# Designing a minibinder against an L,D-TPase catalytic domain-containing protein

The target was an L,D-TPase catalytic domain-containing protein from Hymenobacter.

Target sequence: MEIFFRLIKTRRELEVWARNQGAGPFELLHCYPLAATSGSLGPKRRAGDYQVPEGFYEIDRFNPKSNYHLSLGLNYPNAADRALGEPEPGGDIFIHGGEVTVGCLPITDAGIEEVYLLAITARAAGQAVIPVHIFPFAITESELAKHPASPHQAFWRGLMPGYAYFEKHHEPAPPAQLAAAGH

Starting binder: MLKEVIKYIKEAAKEVFKHNLDRLKNGEISIKEFFEILQKIAERLRKEFPEKLGEIIEFLFGVGKKQ

This is the structural model for those sequences.
């Protein structure tokens, strides 16, 4: 079993996709509404900017004793964040329980119970990399054109291939392909 | 509460989870069917052990068995 998480920030839902074996398209299992959000459209670049990160991440921590019930940690900052961010880009970005946040992804206690069990099952089944892809919006050319004054235009355009790859294949873009593109 | 009852329920949950994970691996159920079972397991554990869910998850996967 393999899983994939995707957040499209304007939709305020954490998508959970899965497949049983290591080939073929992922299928959508569930969408978990975010109980709260912080920040605006745009990547996280600094500690304390309250932004939800944008880009290509993976689960790097499992915490069964979180102050927010349970949590799954993301590997923020990634290579792009380190290259584009301030010297103190921040850290400690989680998918977690509860209903409050300053840059994380709260999905309620009930939501994180299901997601945590699913994620630890996938890890135990041999999934070494659990991807988490975060986009500001459904990042197509037409949606990007709606933000002509945004200072994030170039950054967002860099995310489009990874978004388009998943929309075409229903498989997350391979980490090596994303790394070769500077993510 | 009764330690033996709690232990029995934990072991039963582990057996239900492991059994259905094997069914998924063997192709006897779909990934969606497995997810529905997982949701029921999570709901039951939350209702019966609201303050021990982390401990029970660690028990299911052997994480934190160093005690």
């Amino acid at each position: 079993m393999e899983i994939f998480f995707r957040l499209i920030k304007t939709r305020r839902e954490l998508e959970v996709w899965a497949r049983n074996q290591g080939a073929g398209p992922f299928e959508l299992l569930h969408c978990y509404p975010l109980a709260a959000t912080s920040g605006s459209l745009g990547p996280k670049r600094r500690a304390g900017d309250y932004q939800v990160p944008e880009g290509f991440y993976e689960i790097d921590r499992f915490n069964p004793k979180s102050n927010y019930h349970l949590s799954l940690g993301l590997n923020y900052p990634n290579a792009a964040d380190r290259a584009l961010g301030e010297p103190e880009p921040g850290g400690d970005i989680f998918i977690h329980g509860g209903e409050v946040t300053v840059g994380c992804l709260p999905i309620t206690d009930a939501g994180i119970e299901e997601v945590y069990l699913l994620a630890i099952t996938a890890r135990a089944a041999g999934q070494a990399v659990i991807p988490v892809h975060i986009f500001p919006f459904a990042i197509t050319e037409s949606e990007l054109a709606k933000h002509p004054a945004s200072p994030h235009q170039a950054f967002w355009r860099g995310l489009m291939p990874g978004y388009a790859y998943f929309e075409k294949h229903h498989e997350p873009a391979p980490p090596a392909q994303l790394a070769a593109a500077g993510h | 509460m009764l330690k033996e009852v709690i232990k029995y329920i934990k072991e039963a949950a582990k057996e239900v989870f492991k059994h259905n994970l094997d069914r998924l691996k063997n192709g006897e159920i779909s990934i969606k069917e497995f997810f529905e079972i997982l949701q029921k397991i999570a709901e039951r554990l939350r209702k019966e052990f609201p303050e021990k869910l982390g401990e029970i998850i660690e028990f299911l996967f052997g994480v934190g068995k160093k005690q």

All structures and effects described here were predicted by a model, and none was checked by experiment.

1. The first round made the replacement G64A in the binder's third helix, where glycine had no steady contact with the target. Predicted binding was greatly improved, and this design became the running best. The new methyl group only grazed target A124, which hardly explained so large a gain. Alanine favors a helix much more than glycine does, so it may have steadied this end of the binder.

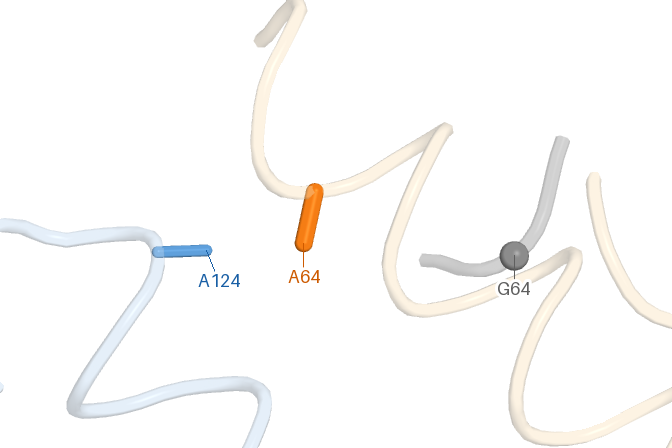
G64A near target A124, with the old binder laid onto the new pose, the old residue in gray, the new in orange and the target in blue. These views use one predicted model apiece and draw its polar contacts as dashes; the text follows the consensus of the predictions, so the two can differ.

2. Next came I31T, K32H and I41M in helix 2, with G54A in helix 3. Binder I31 had rested against target M1, A18, E27 and L29, while the other three made only glancing contacts. The combination was predicted to impair binding severely and was dropped. The variant could not be placed reliably on the target. A smaller, polar residue at 31 was a plausible cause, but no replacement was isolated.

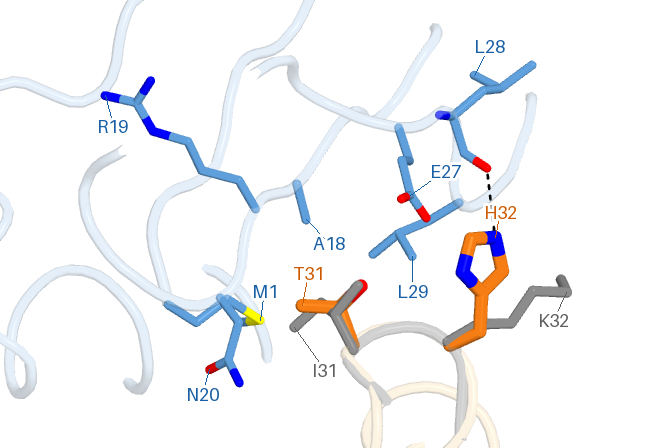
I31T and K32H, with target M1, A18, E27 and L29 among the residues drawn.

3. This round paired L21F in helix 1 with F61E in helix 3. Binder L21 had just brushed target T121, and binder F61 had lain against target I120, R123 and A124. Predicted binding was improved, and both replacements entered the running best. The ring of F21 covered target T121, A124 and A125, while E61 touched target I120 and hydrogen-bonded to target Y116. Binder E58 also gained a salt bridge to target K65. A broad ring probably suited that patch of small side chains, and glutamate the tyrosine hydroxyl, though their contributions could not be separated.

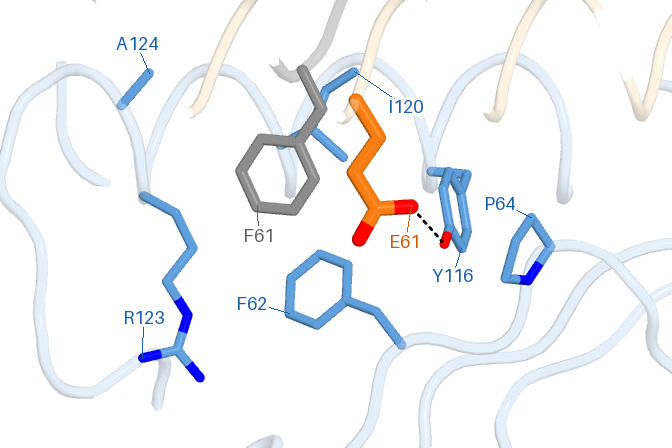
F61E among target F62, P64, Y116, I120, R123 and A124.

4. R44K in helix 2 and F49Y in the following loop altered two binder residues with no lasting target contact. Predicted binding was essentially unchanged, and the running best stood. Neither new side chain engaged the target, as might be expected of conservative replacements outside the interface.

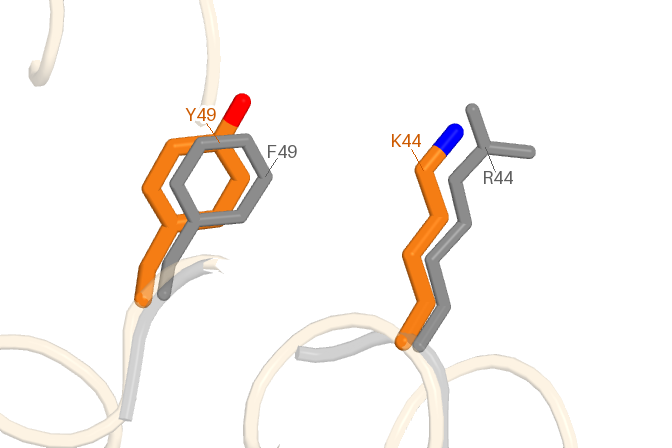
R44K and F49Y, with no target residue near enough to draw.

5. F21Y was tried with R46Y. Binder F21 had covered target T121, A124 and A125, and R46, in helix 2, had touched target A110 and formed a salt bridge with target E113. Predicted binding was sharply reduced, so the pair was discarded. Y21 kept only target T121, while Y46 leaned on target H69, D109 and E113 without pairing charges. Losing a positive charge beside acidic residues was a likely cost, although the thinner contact at 21 may also have mattered.

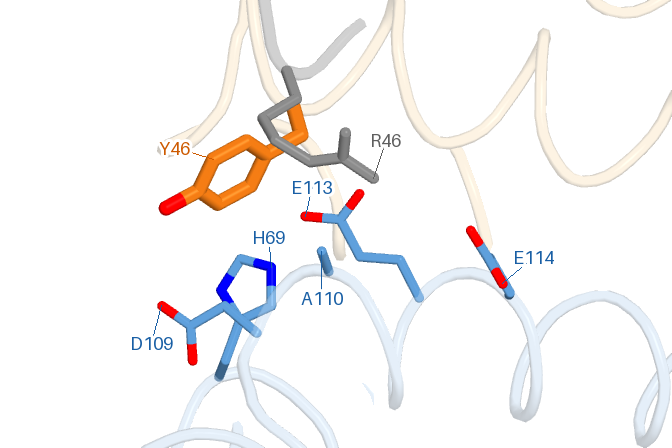
R46Y beside target H69, D109, A110, E113 and E114.

6. The replacements here were F34W in helix 2 and E61L. Binder F34 had sat against target T121, and binder E61 had touched target Y116 and I120, hydrogen-bonding to the former. Together they were predicted to impair binding greatly, and neither was kept. W34 added a hydrogen bond to target T121, while L61 met target F62 and I120 but gave up Y116. Either the lost polar bond or the bulk of tryptophan could have been responsible.

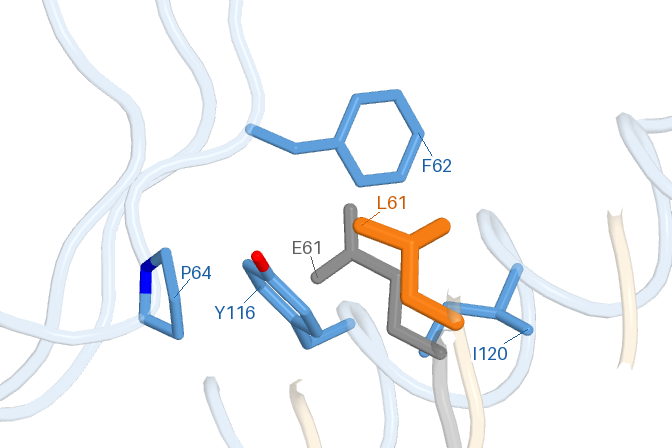
E61L with target F62, P64, Y116 and I120.

7. F35Y in helix 2 was combined with L53H in helix 3. Binder F35 had nestled against target L29, H30 and L118, and binder L53 against target E113. A large reduction in predicted binding followed, and the running best was retained. Yet Y35 gained hydrogen bonds to target Y32 and E114, and H53 to target H69 and E113. Polar groups must shed water to enter an interface, and these bonds perhaps failed to repay that cost.

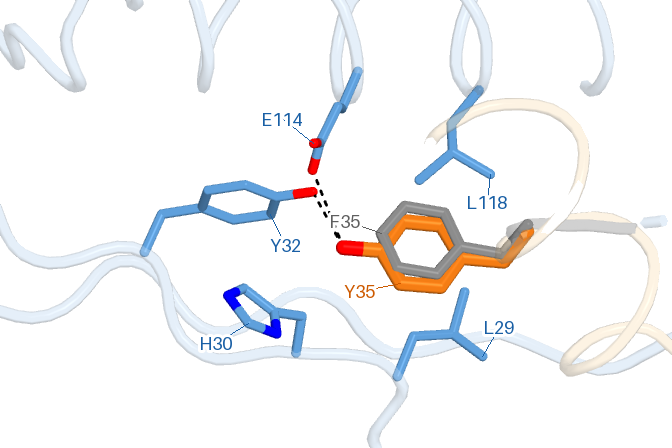
F35Y among target L29, H30, Y32, E114 and L118.

8. This round introduced F17E, I31V, F35Y and L53F. Binder F17, in helix 1, had skimmed target T121, and binder I31 had contacted target M1 and A18 through N20. Binder F35 had met target L29, H30 and L118, and binder L53 target E113. Predicted binding was greatly reduced, and the set was rejected. No dependable bound structure emerged, so contacts could not explain the loss. F35Y had now appeared in two losing variants, but never alone.

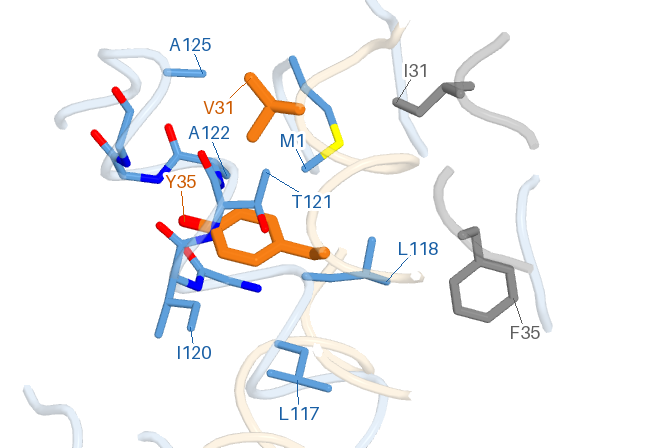
I31V and F35Y, with the variant laid onto the earlier design's pose and target M1 and L117 through A125 drawn.

9. F17W, F21Y, I29F and F34Y were made together. All three binder phenylalanines had bordered target T121, with F21 also reaching target A124 and A125, whereas binder I29, in a loop, had no steady contact. Predicted binding stayed about level, and nothing was carried forward. W17 and Y34 hydrogen-bonded to target T121, Y21 bonded to the backbone of target A124 and A125, and F29 remained unengaged. This patch seemed to accept various aromatic rings, although extra hydrogen bonds brought no net benefit.

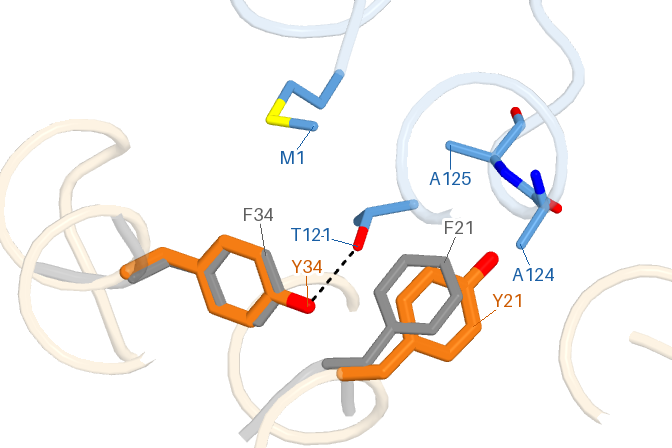
F21Y and F34Y near target M1, T121, A124 and A125.

10. E58D and E61L both lay in helix 3. Binder E58 had touched target P64 and paired with target K65, while binder E61 had held target Y116 and I120. The pair was predicted to impair binding heavily and was set aside. The shorter D58 kept target P64 but lost the salt bridge, and L61 again traded target Y116 for F62. Two losses involving E61L suggested that the hydrogen bond mattered, though each came with a second replacement.

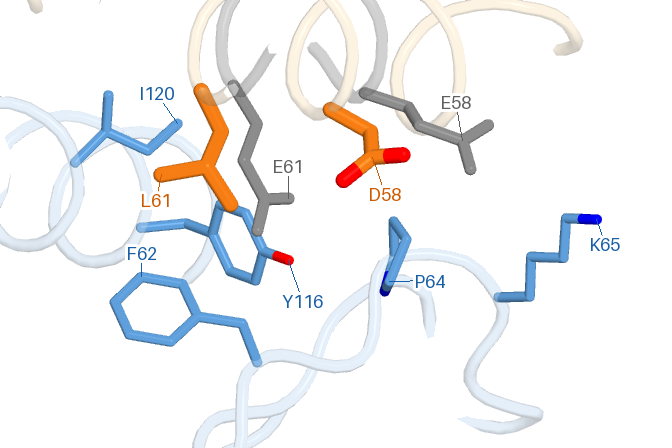
E61L and E58D with target F62, P64, K65, Y116 and I120.

11. The next set was K32L, L38K, R46F and L53N. Binder K32 had grazed target L28 and L29, and L38, in helix 2, had pressed on target L117 and L118. Binder R46 and L53 had both engaged target E113. Predicted binding was reduced by a wide margin, leaving the running best in place. The model found no trustworthy arrangement of the complex. Putting a charge against two leucines and removing a salt bridge were both plausible causes.

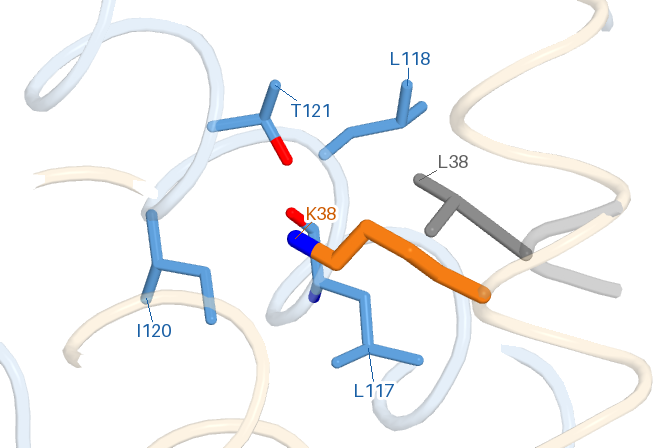
L38K, with the variant laid onto the earlier design's pose, beside target L117, L118, I120 and T121.

12. F17Y was joined by L53I, G54A and K65A in helix 3. Binder F17 had lightly touched target T121, L53 had rested on target E113, G54 had brushed target P64, and the binder's K65 had no steady partner. The set was predicted to improve binding and became the running best. Y17 hydrogen-bonded to target T121, I53 stayed on target E113, A54 settled against target L70, and A65 grazed target A124. Binder L60 also came to rest on target L117. Closer packing and a steadier helix may have helped, but no single replacement could be credited.

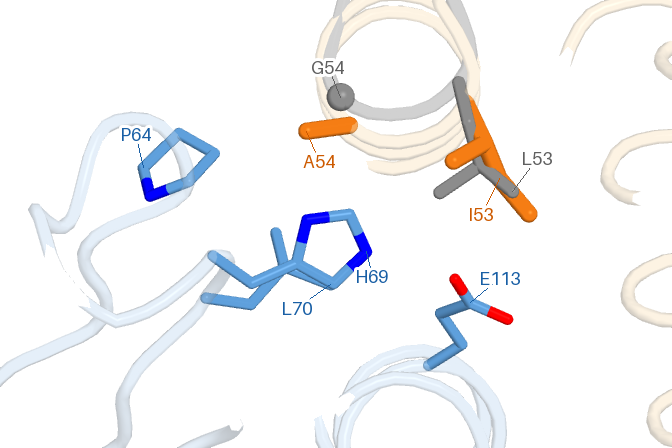
L53I and G54A near target P64, H69, L70 and E113.

13. L60A, made alone, shortened the helix 3 leucine that lay on target L117. Predicted binding was strongly reduced, so leucine stayed. A60 made no steady contact, binder A54 lost target L70, and binder I57 lost target E113 and L117. The leucine therefore appeared to help seat its neighbors as well as supplying its own hydrophobic contact.

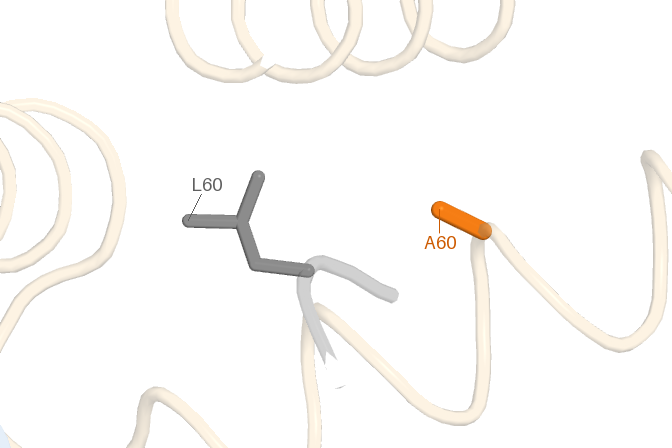
L60A, with the old binder laid onto the new pose and no target residue close enough to draw.

14. Another single replacement, F34E, changed the binder ring that rested on target T121. It was predicted to impair binding severely and was not adopted. E34 touched target M1 instead, binder Y17 lost its hydrogen bond to target T121, and binder L38 and L60 both lost target L117. A charge probably disrupted this largely hydrophobic cluster, where tyrosine had been tolerated alongside other replacements in round 9.

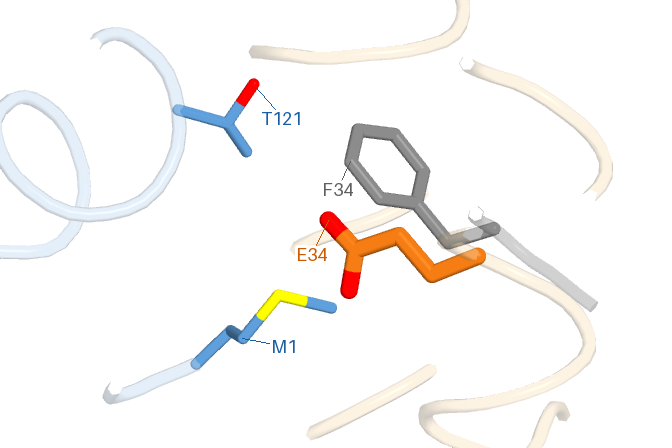
F34E with target M1 and T121.

15. This round combined V5K, I31A, F35L and E61Q. Binder V5, in helix 1, had no regular contact, and I31 had spanned target M1, A18 through N20 and L29. Binder F35 had met target L29, H30 and L118, and E61 target Y116 and I120. Predicted binding was roughly unchanged, and the running best was kept. K5 stayed clear of the target, and A31 and L35 touched less of it, perhaps offset by new backbone hydrogen bonds linking binder L24 and I29 to target N20. Q61 preserved the bond to target Y116, suggesting that hydrogen bonding mattered more than charge there.

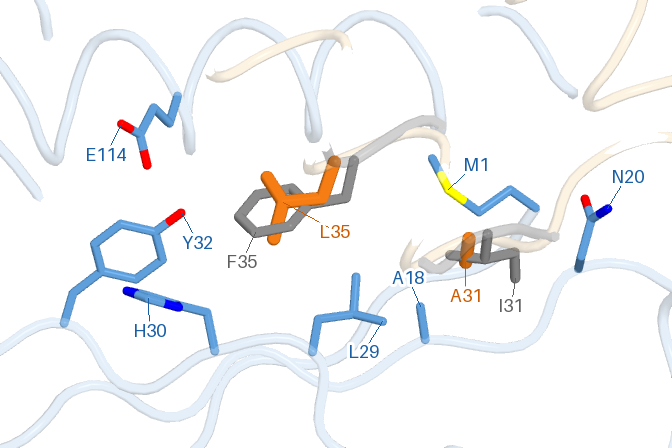
I31A and F35L, with target M1, A18, N20, L29 and H30 among the residues drawn.

16. E33Q removed a charge from a helix 2 position with no steady target contact. It left predicted binding much as before and was not retained. Glutamine found no partner on the target either, which probably explained the indifference.

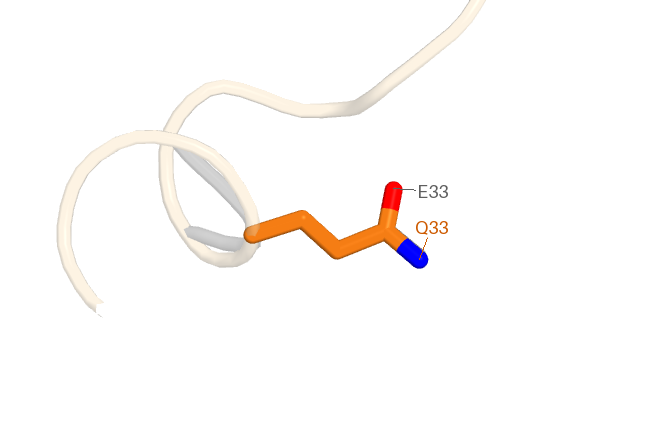
E33Q, with no target residue within drawing distance.

17. F35L was paired with E55D in helix 3. Binder F35 had lain against target L29, H30 and L118, while binder E55 had no persistent contact. Predicted binding was about the same, and the running best held. L35 reached the same target residues as the ring, and D55 just brushed target K65. Position 35 thus seemed to accept a hydrophobic side chain that was not aromatic.

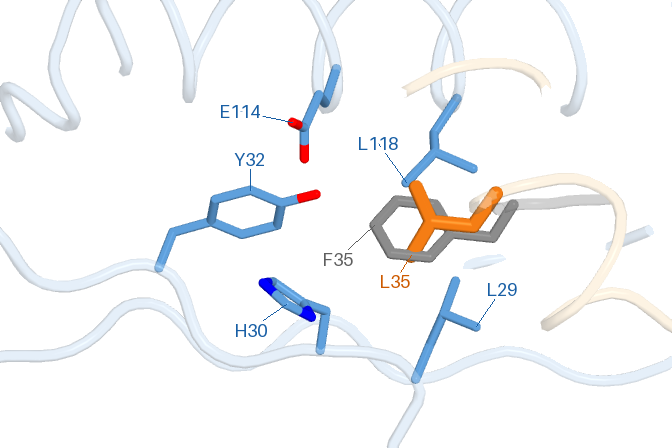
F35L among target L29, H30, Y32, E114 and L118.

The best design overall came from round 12 and carried F17Y, L21F, L53I, G54A, F61E, G64A and K65A. Its predicted binding was greatly improved over the start, and its interface was modelled with confidence.

Final binder: MLKEVIKYIKEAAKEVYKHNFDRLKNGEISIKEFFEILQKIAERLRKEFPEKIAEIIEFLEGVAAKQ

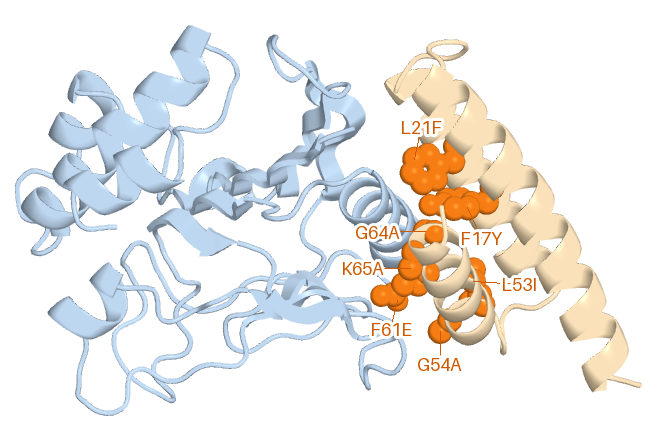
The whole final complex, with the target pale blue, the binder pale orange and the side chains that differ from the start as orange spheres.

The predictions favored a hydrophobic center, with binder L38, I57 and L60 on target L117 and aromatic rings at binder positions 17, 21 and 34 around target T121. Binder I31 and F35 extended this surface toward target M1 and L29, where smaller nonpolar residues were tolerated in combination. In helix 3 they favored alanine over glycine at 64, and the best design also had an aliphatic residue at 53 and alanine at 54.

Around that center, the favored designs kept specific polar pairs: binder R46 with target E113, binder E58 with target K65, glutamate or glutamine at binder 61 with target Y116, and binder Q39, which was never varied, with target E114. The clearest things to avoid were a negative charge at binder 34 and trimming binder L60 to alanine. Combined replacements also argued, less directly, against lysine at 38, tyrosine at 35, aromatic residues at 46, polar residues at 53 and leucine at 61. Extra hydrogen bonds did not in themselves guarantee better predicted binding.